The surface this nanobody covers on its target, an ester cyclase from Aliamphritea, is a patch of helices and neighbouring loops where polar and acidic side chains mingle with hydrophobic ones. Every structure and every verdict on binding here is a computational prediction, not a measurement.

Target sequence: MFLTKQFNKSATLLTTTAAAMILSTNALALSVEEGGAIVKPFYDFLSNPTDTRQADKARQSFHSDWQSFYDNSGSKNLDQTIETLSGIGQLIPDLNWEIKDIKIAGDTVIVRGEATGTPAGDFFGVAHSGNSFKIMSIDMHTVEDGKVKTSYHIEDWATAMRQLSQAK

Starting nanobody: DVQLVESGGGLVQPGGSLRLSCAASESISRFLVLAWYRQGPGEQRELVAVIGNRGRTFYADSVKGRFTISRDNAKNMVYLLMSNLRPEDTAVYYCNRNAKEPWGQGTQVTVSS

Modelled complex:
Amino acid sequence: MFLTKQFNKSATLLTTTAAAMILSTNALALSVEEGGAIVKPFYDFLSNPTDTRQADKARQSFHSDWQSFYDNSGSKNLDQTIETLSGIGQLIPDLNWEIKDIKIAGDTVIVRGEATGTPAGDFFGVAHSGNSFKIMSIDMHTVEDGKVKTSYHIEDWATAMRQLSQAK
Amino acid sequence: DVQLVESGGGLVQPGGSLRLSCAASESISRFLVLAWYRQGPGEQRELVAVIGNRGRTFYADSVKGRFTISRDNAKNMVYLLMSNLRPEDTAVYYCNRNAKEPWGQGTQVTVSS
Repeated sequence: MFLTKQFNKSATLLTTTAAAMILSTNALALSVEEGGAIVKPFYDFLSNPTDTRQADKARQSFHSDWQSFYDNSGSKNLDQTIETLSGIGQLIPDLNWEIKDIKIAGDTVIVRGEATGTPAGDFFGVAHSGNSFKIMSIDMHTVEDGKVKTSYHIEDWATAMRQLSQAK
Repeated sequence: DVQLVESGGGLVQPGGSLRLSCAASESISRFLVLAWYRQGPGEQRELVAVIGNRGRTFYADSVKGRFTISRDNAKNMVYLLMSNLRPEDTAVYYCNRNAKEPWGQGTQVTVSS
């Protein structure tokens, strides 16, 4: 009678191990819909960067210790990023940042964007002309617990400078 | 809607100084950013100076070193201290929180010999 009880305990342990492995793999995957929903408030803010309500919505997408890496040596925290972007919003009143594509790589949301704008003053040393730019951006947002922990990003500002410098 | 009222403009000789003021109808501590713009005769409105909610400033190259933007959140005031004024600084000056309508009536600054 005791052999049947030991056999049942062994089968229970095997079932528990398989369930744990399944739960572990499912916890790592983001869908395009989930990743898009997490990051969208930031792109809404990028298109209205002087708007305090849009800034507050965007803050909710990020960890409090989020870092934005804009080159190999520099980063900004969330408060610094919002202040910098709000200043850019004064310089470029019609700034619009459209999501063009979203890809998922594990816990990383990769966004290809398109930024357009008409600076209301000098920009990157290019004199105010009333010219507009239209450029590509690539952003990589790594998500932890449903919020962005780190971001790496590049924008094609070199093309913007050429577009803004064109003679009429 | 927030109202921003500009004042402190006037006629001044080249090399002179003026301080422009911008009074807000609401607490400016709620704004991420405030700015001064100017529009000369027949010109586009252009950005002059920016101040963020953490005190970071930006200036157009043409005014850098001569103009100082500041904000006093307790008084709901934004200021533009203009020094070493030049004839090309002649414009209507506006303050704004979002670079969009509505704009105030502005304050005229005229620099003439």

Residues are numbered sequentially along each chain, not by an antibody scheme. At the outset, the binder's L32 in CDR1 nestles among target F45, T50, T52, I82 and S86, while CDR2 faces the target's acidic D79 and E83. Framework, CDR and backbone groups of the binder gather around target Q90. Mutations are always in the binder, and each mutant is compared with the current lead, initially this starting design.

The first mutant, V33N in CDR1 with N53H in CDR2, is predicted to be damaging. Valine rests against target T50, S86 and Q90; asparagine hydrogen-bonds to S86 and Q90 but leaves T50, and the backbone of binder N96 loses its bond to Q90. Position 53 only grazes target E83 either way. New hydrogen bonds evidently need not repay what they displace.

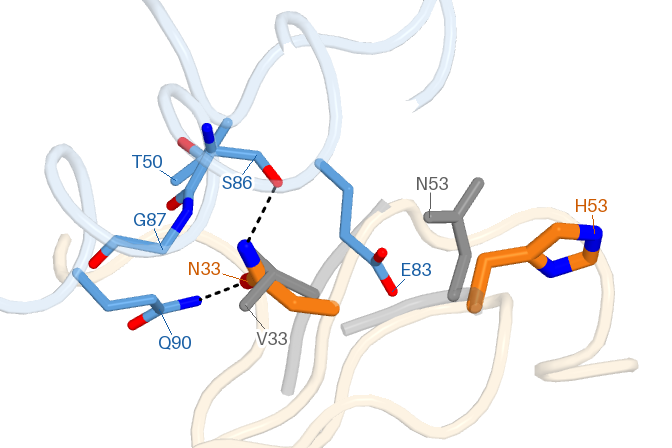
V33N and N53H near target T50, E83, S86 and Q90, with old side chains gray, new ones orange and target residues blue. In every panel, a dashed line is a polar contact in that particular model; the text goes by what most predictions agree on, which may be fewer bonds.

G52S, in CDR2, is predicted to be advantageous. Glycine hardly reaches target E83, whereas serine lies against it and forms a hydrogen bond. A hydroxyl suits a carboxylate, which probably outweighs the backbone bonds to E83 that binder R54 and G55 give up. This mutant becomes the current lead.

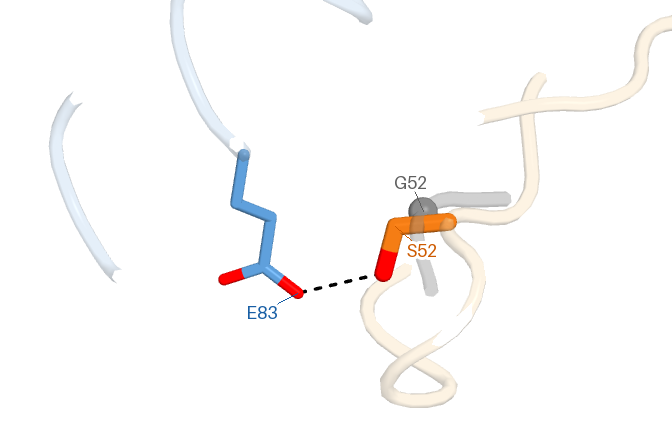
G52S beside target E83.

Combining S52F and R56K in CDR2 with N98G in CDR3 is predicted to be severely damaging. In the lead, S52 and R56 both touch target E83, and N98 brushes target T50 and Q90. The mutant has no reliable pose, so the loss cannot be traced to one contact or mutation.

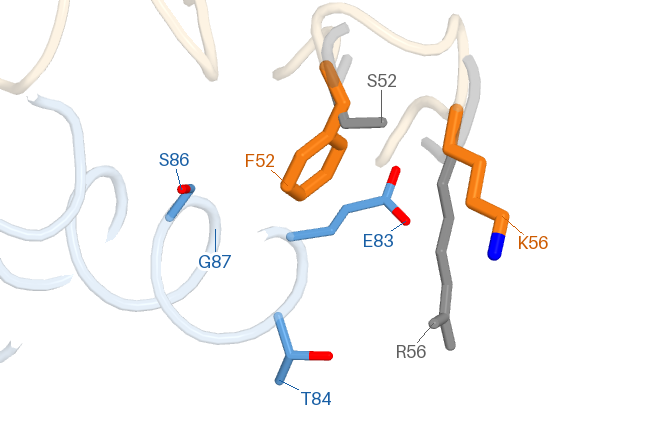
S52F and R56K near target E83, T84, S86 and G87.

The CDR3 pair R97P and N98I is predicted to be highly damaging. Proline keeps the backbone hydrogen bond to target Q90, and I98 adds one to target T50, so the contacts do not explain the result. Proline's rigidity may strain the loop.

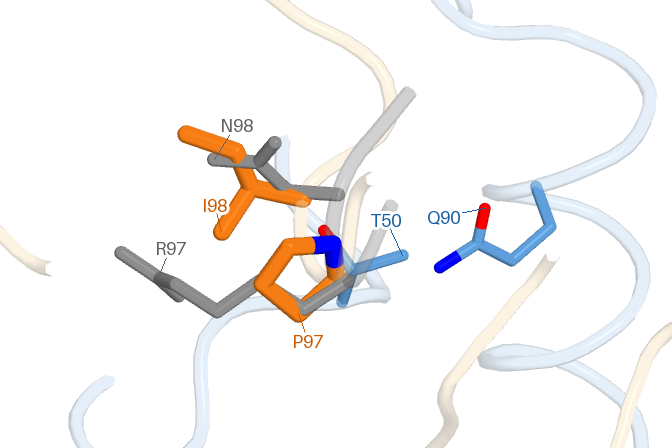
R97P and N98I with target T50 and Q90.

For L32A with L34Y, both in CDR1, the predicted effect is severely damaging. Alanine is too short to fill leucine's niche by target F45 and I82, and tyrosine adds bulk where L34 scarcely meets target Q90. Either could account for the lack of a dependable pose.

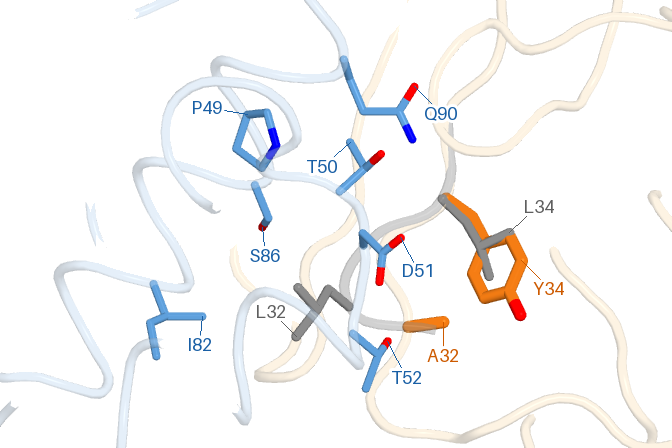
L32A and L34Y overlaid on the lead's pose, near target T50, I82, S86 and Q90.

K100R, in CDR3, is predicted to be strongly damaging, although it preserves the charge. Lysine only skims target N48 and P93, while arginine hydrogen-bonds to the P93 backbone. That apparent gain leaves the outcome unexplained.

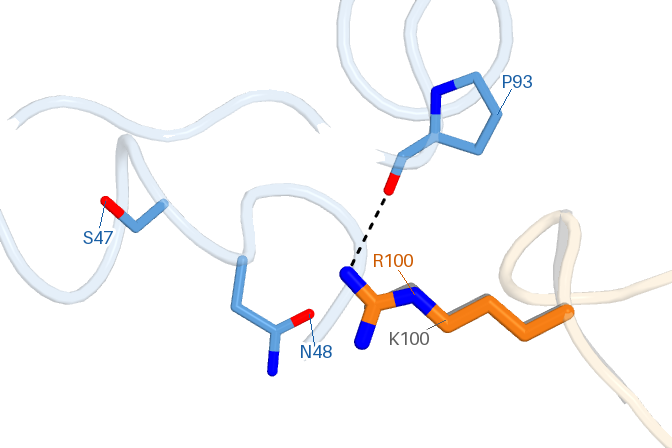
K100R beside target S47, N48 and P93.

Together, F31E in CDR1, the reversion S52G and K100Y are predicted to be very damaging. No credible pose emerges. The reversion removes serine's bond to target E83, but F31 and K100 have little target contact to lose, and any harm from replacing them may be indirect.

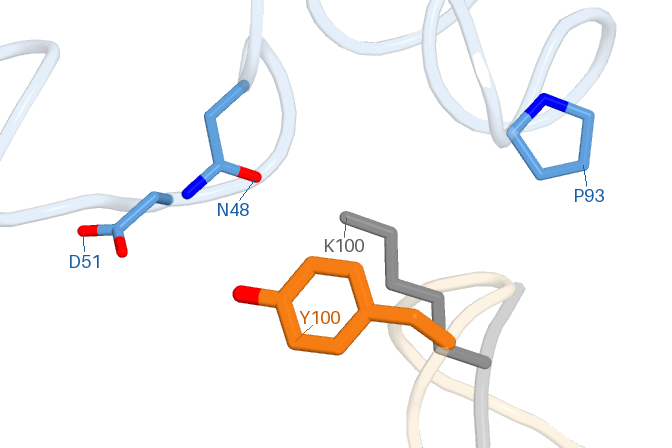
K100Y overlaid on the lead's pose, near target N48, D51 and P93.

A35Q in CDR1 plus R54K in CDR2 is predicted to be damaging. The binder adopts a different pose, with Q35 against target P93 where alanine sat on Q90. Arginine's salt bridge to target D79 and its contact with E83 disappear, and lysine finds no lasting partner. Keeping a charge does not guarantee keeping its interaction.

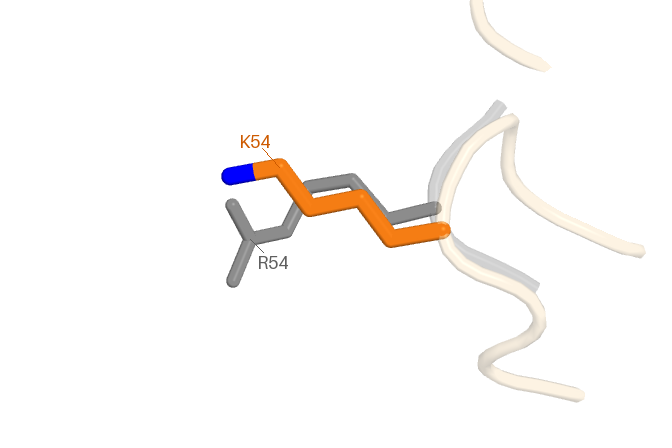
R54K, with the earlier binder overlaid on the new pose and no target residue close enough to draw.

On its own, N98G is predicted to be highly damaging. Both residues touch the target only lightly, but elsewhere binder S52 and R54 lose their hold on target E83, and binder R30 approaches the like-charged target R53. A new salt bridge from binder R56 to E83 does not compensate. Glycine's flexibility may let the whole interface shift.

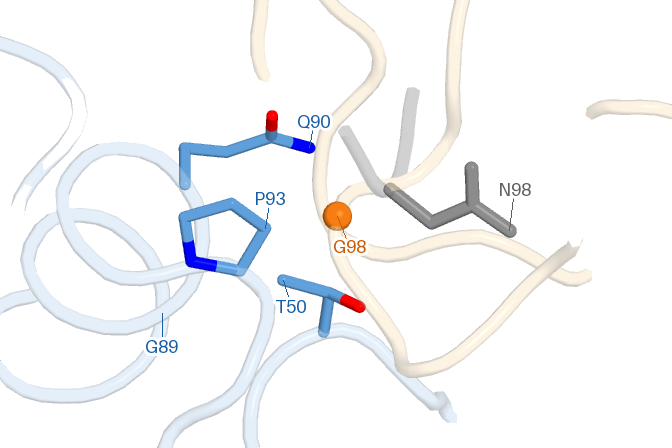
N98G near target T50, G89, Q90 and P93.

The mutant carrying N98L and K100Q is also predicted to be severely damaging. It yields no trustworthy pose. Since both original residues merely brush the target, lost contacts offer little explanation.

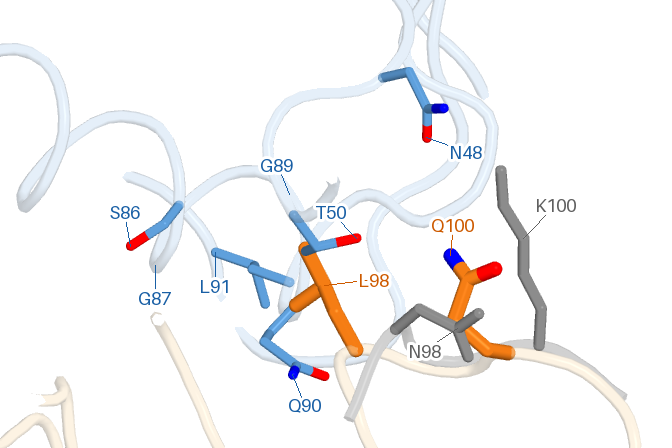
N98L and K100Q overlaid on the lead's pose, near target N48, T50 and Q90.

L32F, V50I and N96S, one in each CDR, are jointly predicted to be very damaging. The model cannot place this binder with confidence. Larger side chains might crowd L32's niche or V50's seat on target Q90, and a role for shortening N96, at the edge of Q90, cannot be excluded.

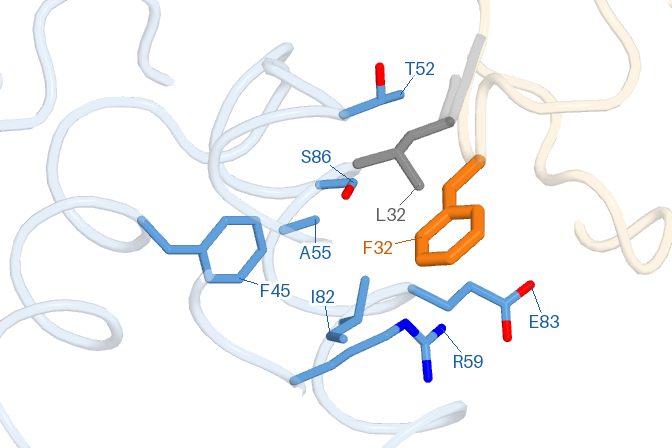
L32F among target F45, T52, A55, I82 and S86.

S52F, R54S and N98G together are predicted to be advantageous. Phenylalanine gives up serine's hydrogen bond but spreads over target E83 and G87, where glycine's missing side chain plausibly leaves room for a ring. S54 hydrogen-bonds to E83, while arginine's salt bridge to target D79 is lost. Binder R56 now forms a salt bridge with E83, K100 bonds to the backbone of target S47, and V50 slips off target Q90. G98 remains peripheral.

All three mutations enter the current lead. S52F and N98G also appeared in the damaging mutant with R56K, so their value seems to depend on the residues around them.

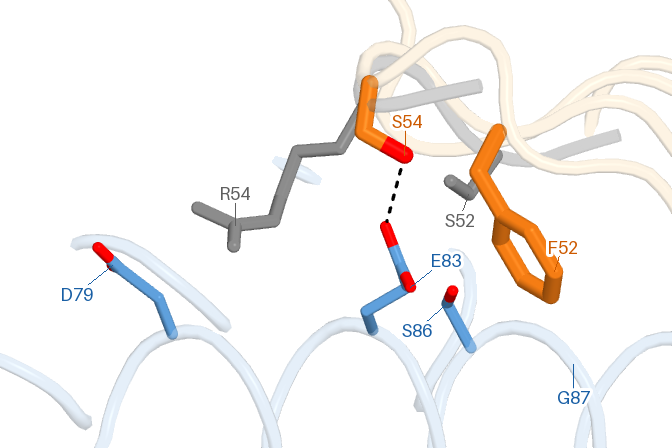
S52F and R54S with target D79, E83, S86 and G87.

L34M is predicted to be strongly damaging. Leucine's faint contact with target Q90 vanishes, and CDR1 gains backbone bonds to target T50 and T52. Meanwhile binder A35 leaves Q90, Y37 loses its bond to the Q90 backbone, and L47 leaves target L91. L34 probably supports the interface from within the nanobody.

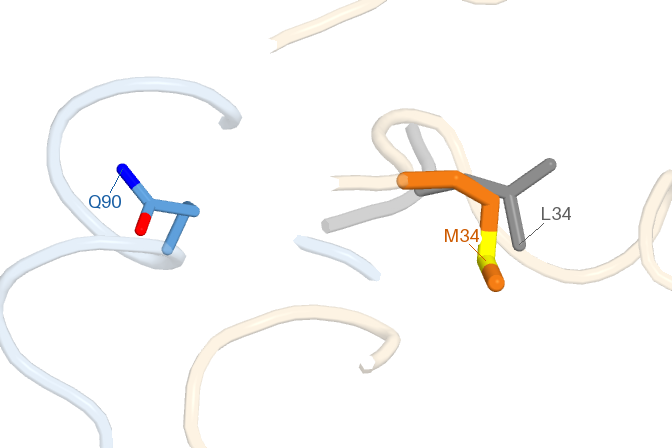
L34M near target Q90.

Shrinking position 52 with F52V is predicted to be damaging. Valine still touches target E83 but no longer reaches G87, and the return of binder V50 to target Q90 does not make up for it. This single change suggests that the ring's reach matters in this lead.

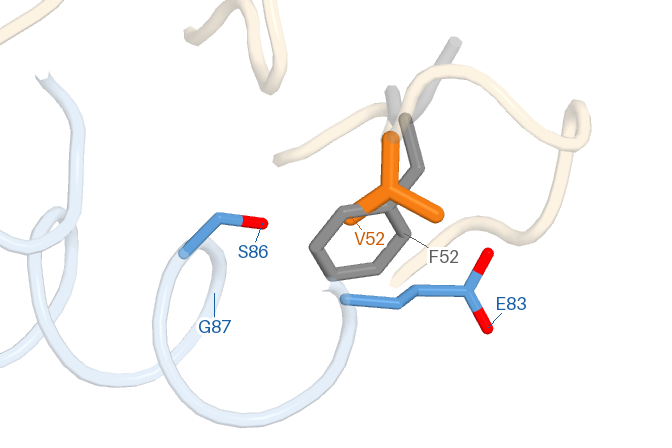
F52V beside target E83, S86 and G87.

The combination of L32H, F52E and A99I in CDR3 is predicted to be severely damaging. With no reliable pose, the causes can only be inferred. Histidine brings polarity to leucine's largely hydrophobic niche, glutamate puts a negative charge near target E83, and isoleucine adds bulk where alanine meets target P93.

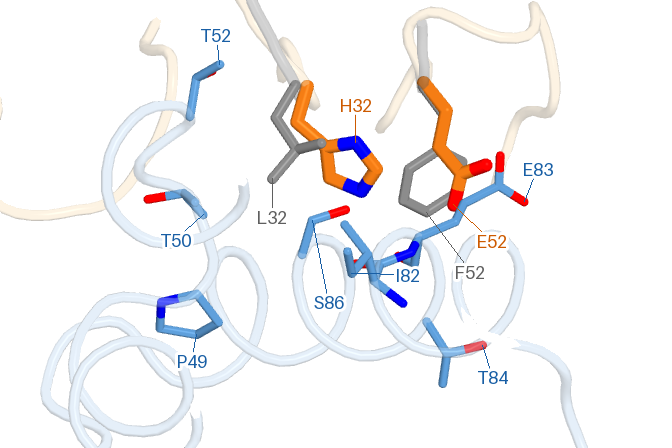
L32H and F52E overlaid on the lead's pose, near target T50, I82, E83 and S86.

L32G, R56F and G98D are likewise predicted to be highly damaging as a set. Again no convincing pose forms. Glycine would empty the niche by target F45 and I82, phenylalanine cannot keep the salt bridge to target E83, and aspartate adds charge at a marginal contact.

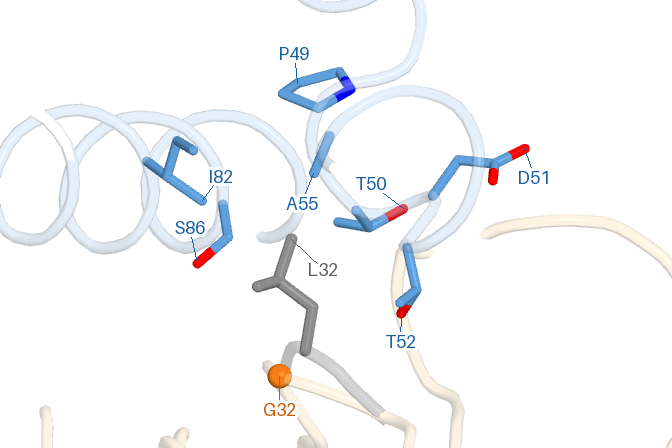
L32G overlaid on the lead's pose, near target T50, T52, A55, I82 and S86.

V33S with E101S in CDR3 is predicted to be advantageous. Serine trades valine's packing on target T50, S86 and Q90 for a hydrogen bond to Q90. Binder V50 settles back onto Q90, while Q44 leaves target H128. Position 101 has no persistent target contact before or after. Serine may fit position 33 better than the larger asparagine, but neither was tested alone. Both mutations join the current lead.

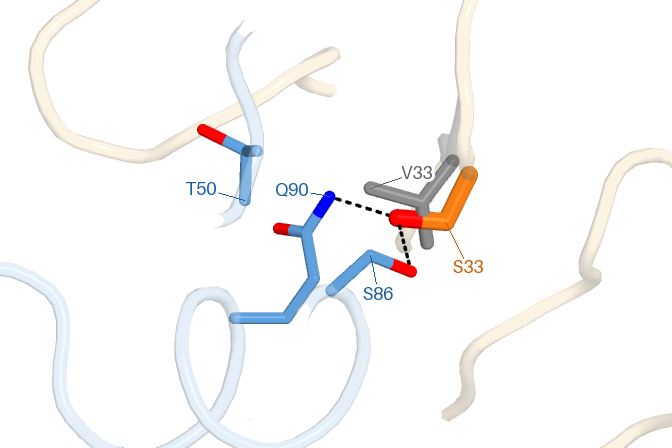
V33S with target T50, S86 and Q90.

That lead is the best design overall. It carries V33S, G52F, R54S, N98G and E101S, has a confidently modelled interface, and is predicted to be far better than the start.

Final nanobody: DVQLVESGGGLVQPGGSLRLSCAASESISRFLSLAWYRQGPGEQRELVAVIFNSGRTFYADSVKGRFTISRDNAKNMVYLLMSNLRPEDTAVYYCNRGAKSPWGQGTQVTVSS

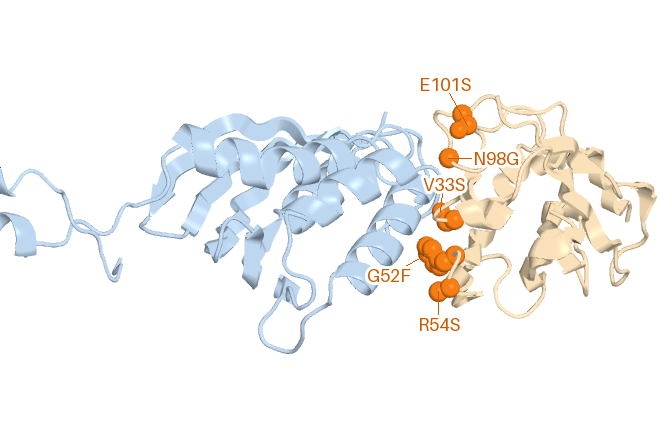
The final complex, with the target pale blue, the binder pale orange and side chains that differ from the start as orange spheres.

The predictions favor a binder that holds this target in three places. Target Q90 is the hub, taking hydrogen bonds from binder S33, Y37 and the R97 backbone, with the nonpolar A35, L47 and V50 packed around it. The niche by target F45, A55 and I82 appears to suit leucine at binder position 32: every mutant replacing it fares much worse, though all carry other changes. Around target E83 and G87, the favored CDR2 offers an aromatic ring at 52, a small hydroxyl at 54 and arginine at 56.

The predictions argue against trimming that ring to valine, and chemistry cautions against an acid facing E83. They also discourage seemingly mild swaps at binder L34 and K100, and support glycine at 98 only alongside F52 and S54. An added hydrogen bond is favored only when the interface as a whole accommodates it.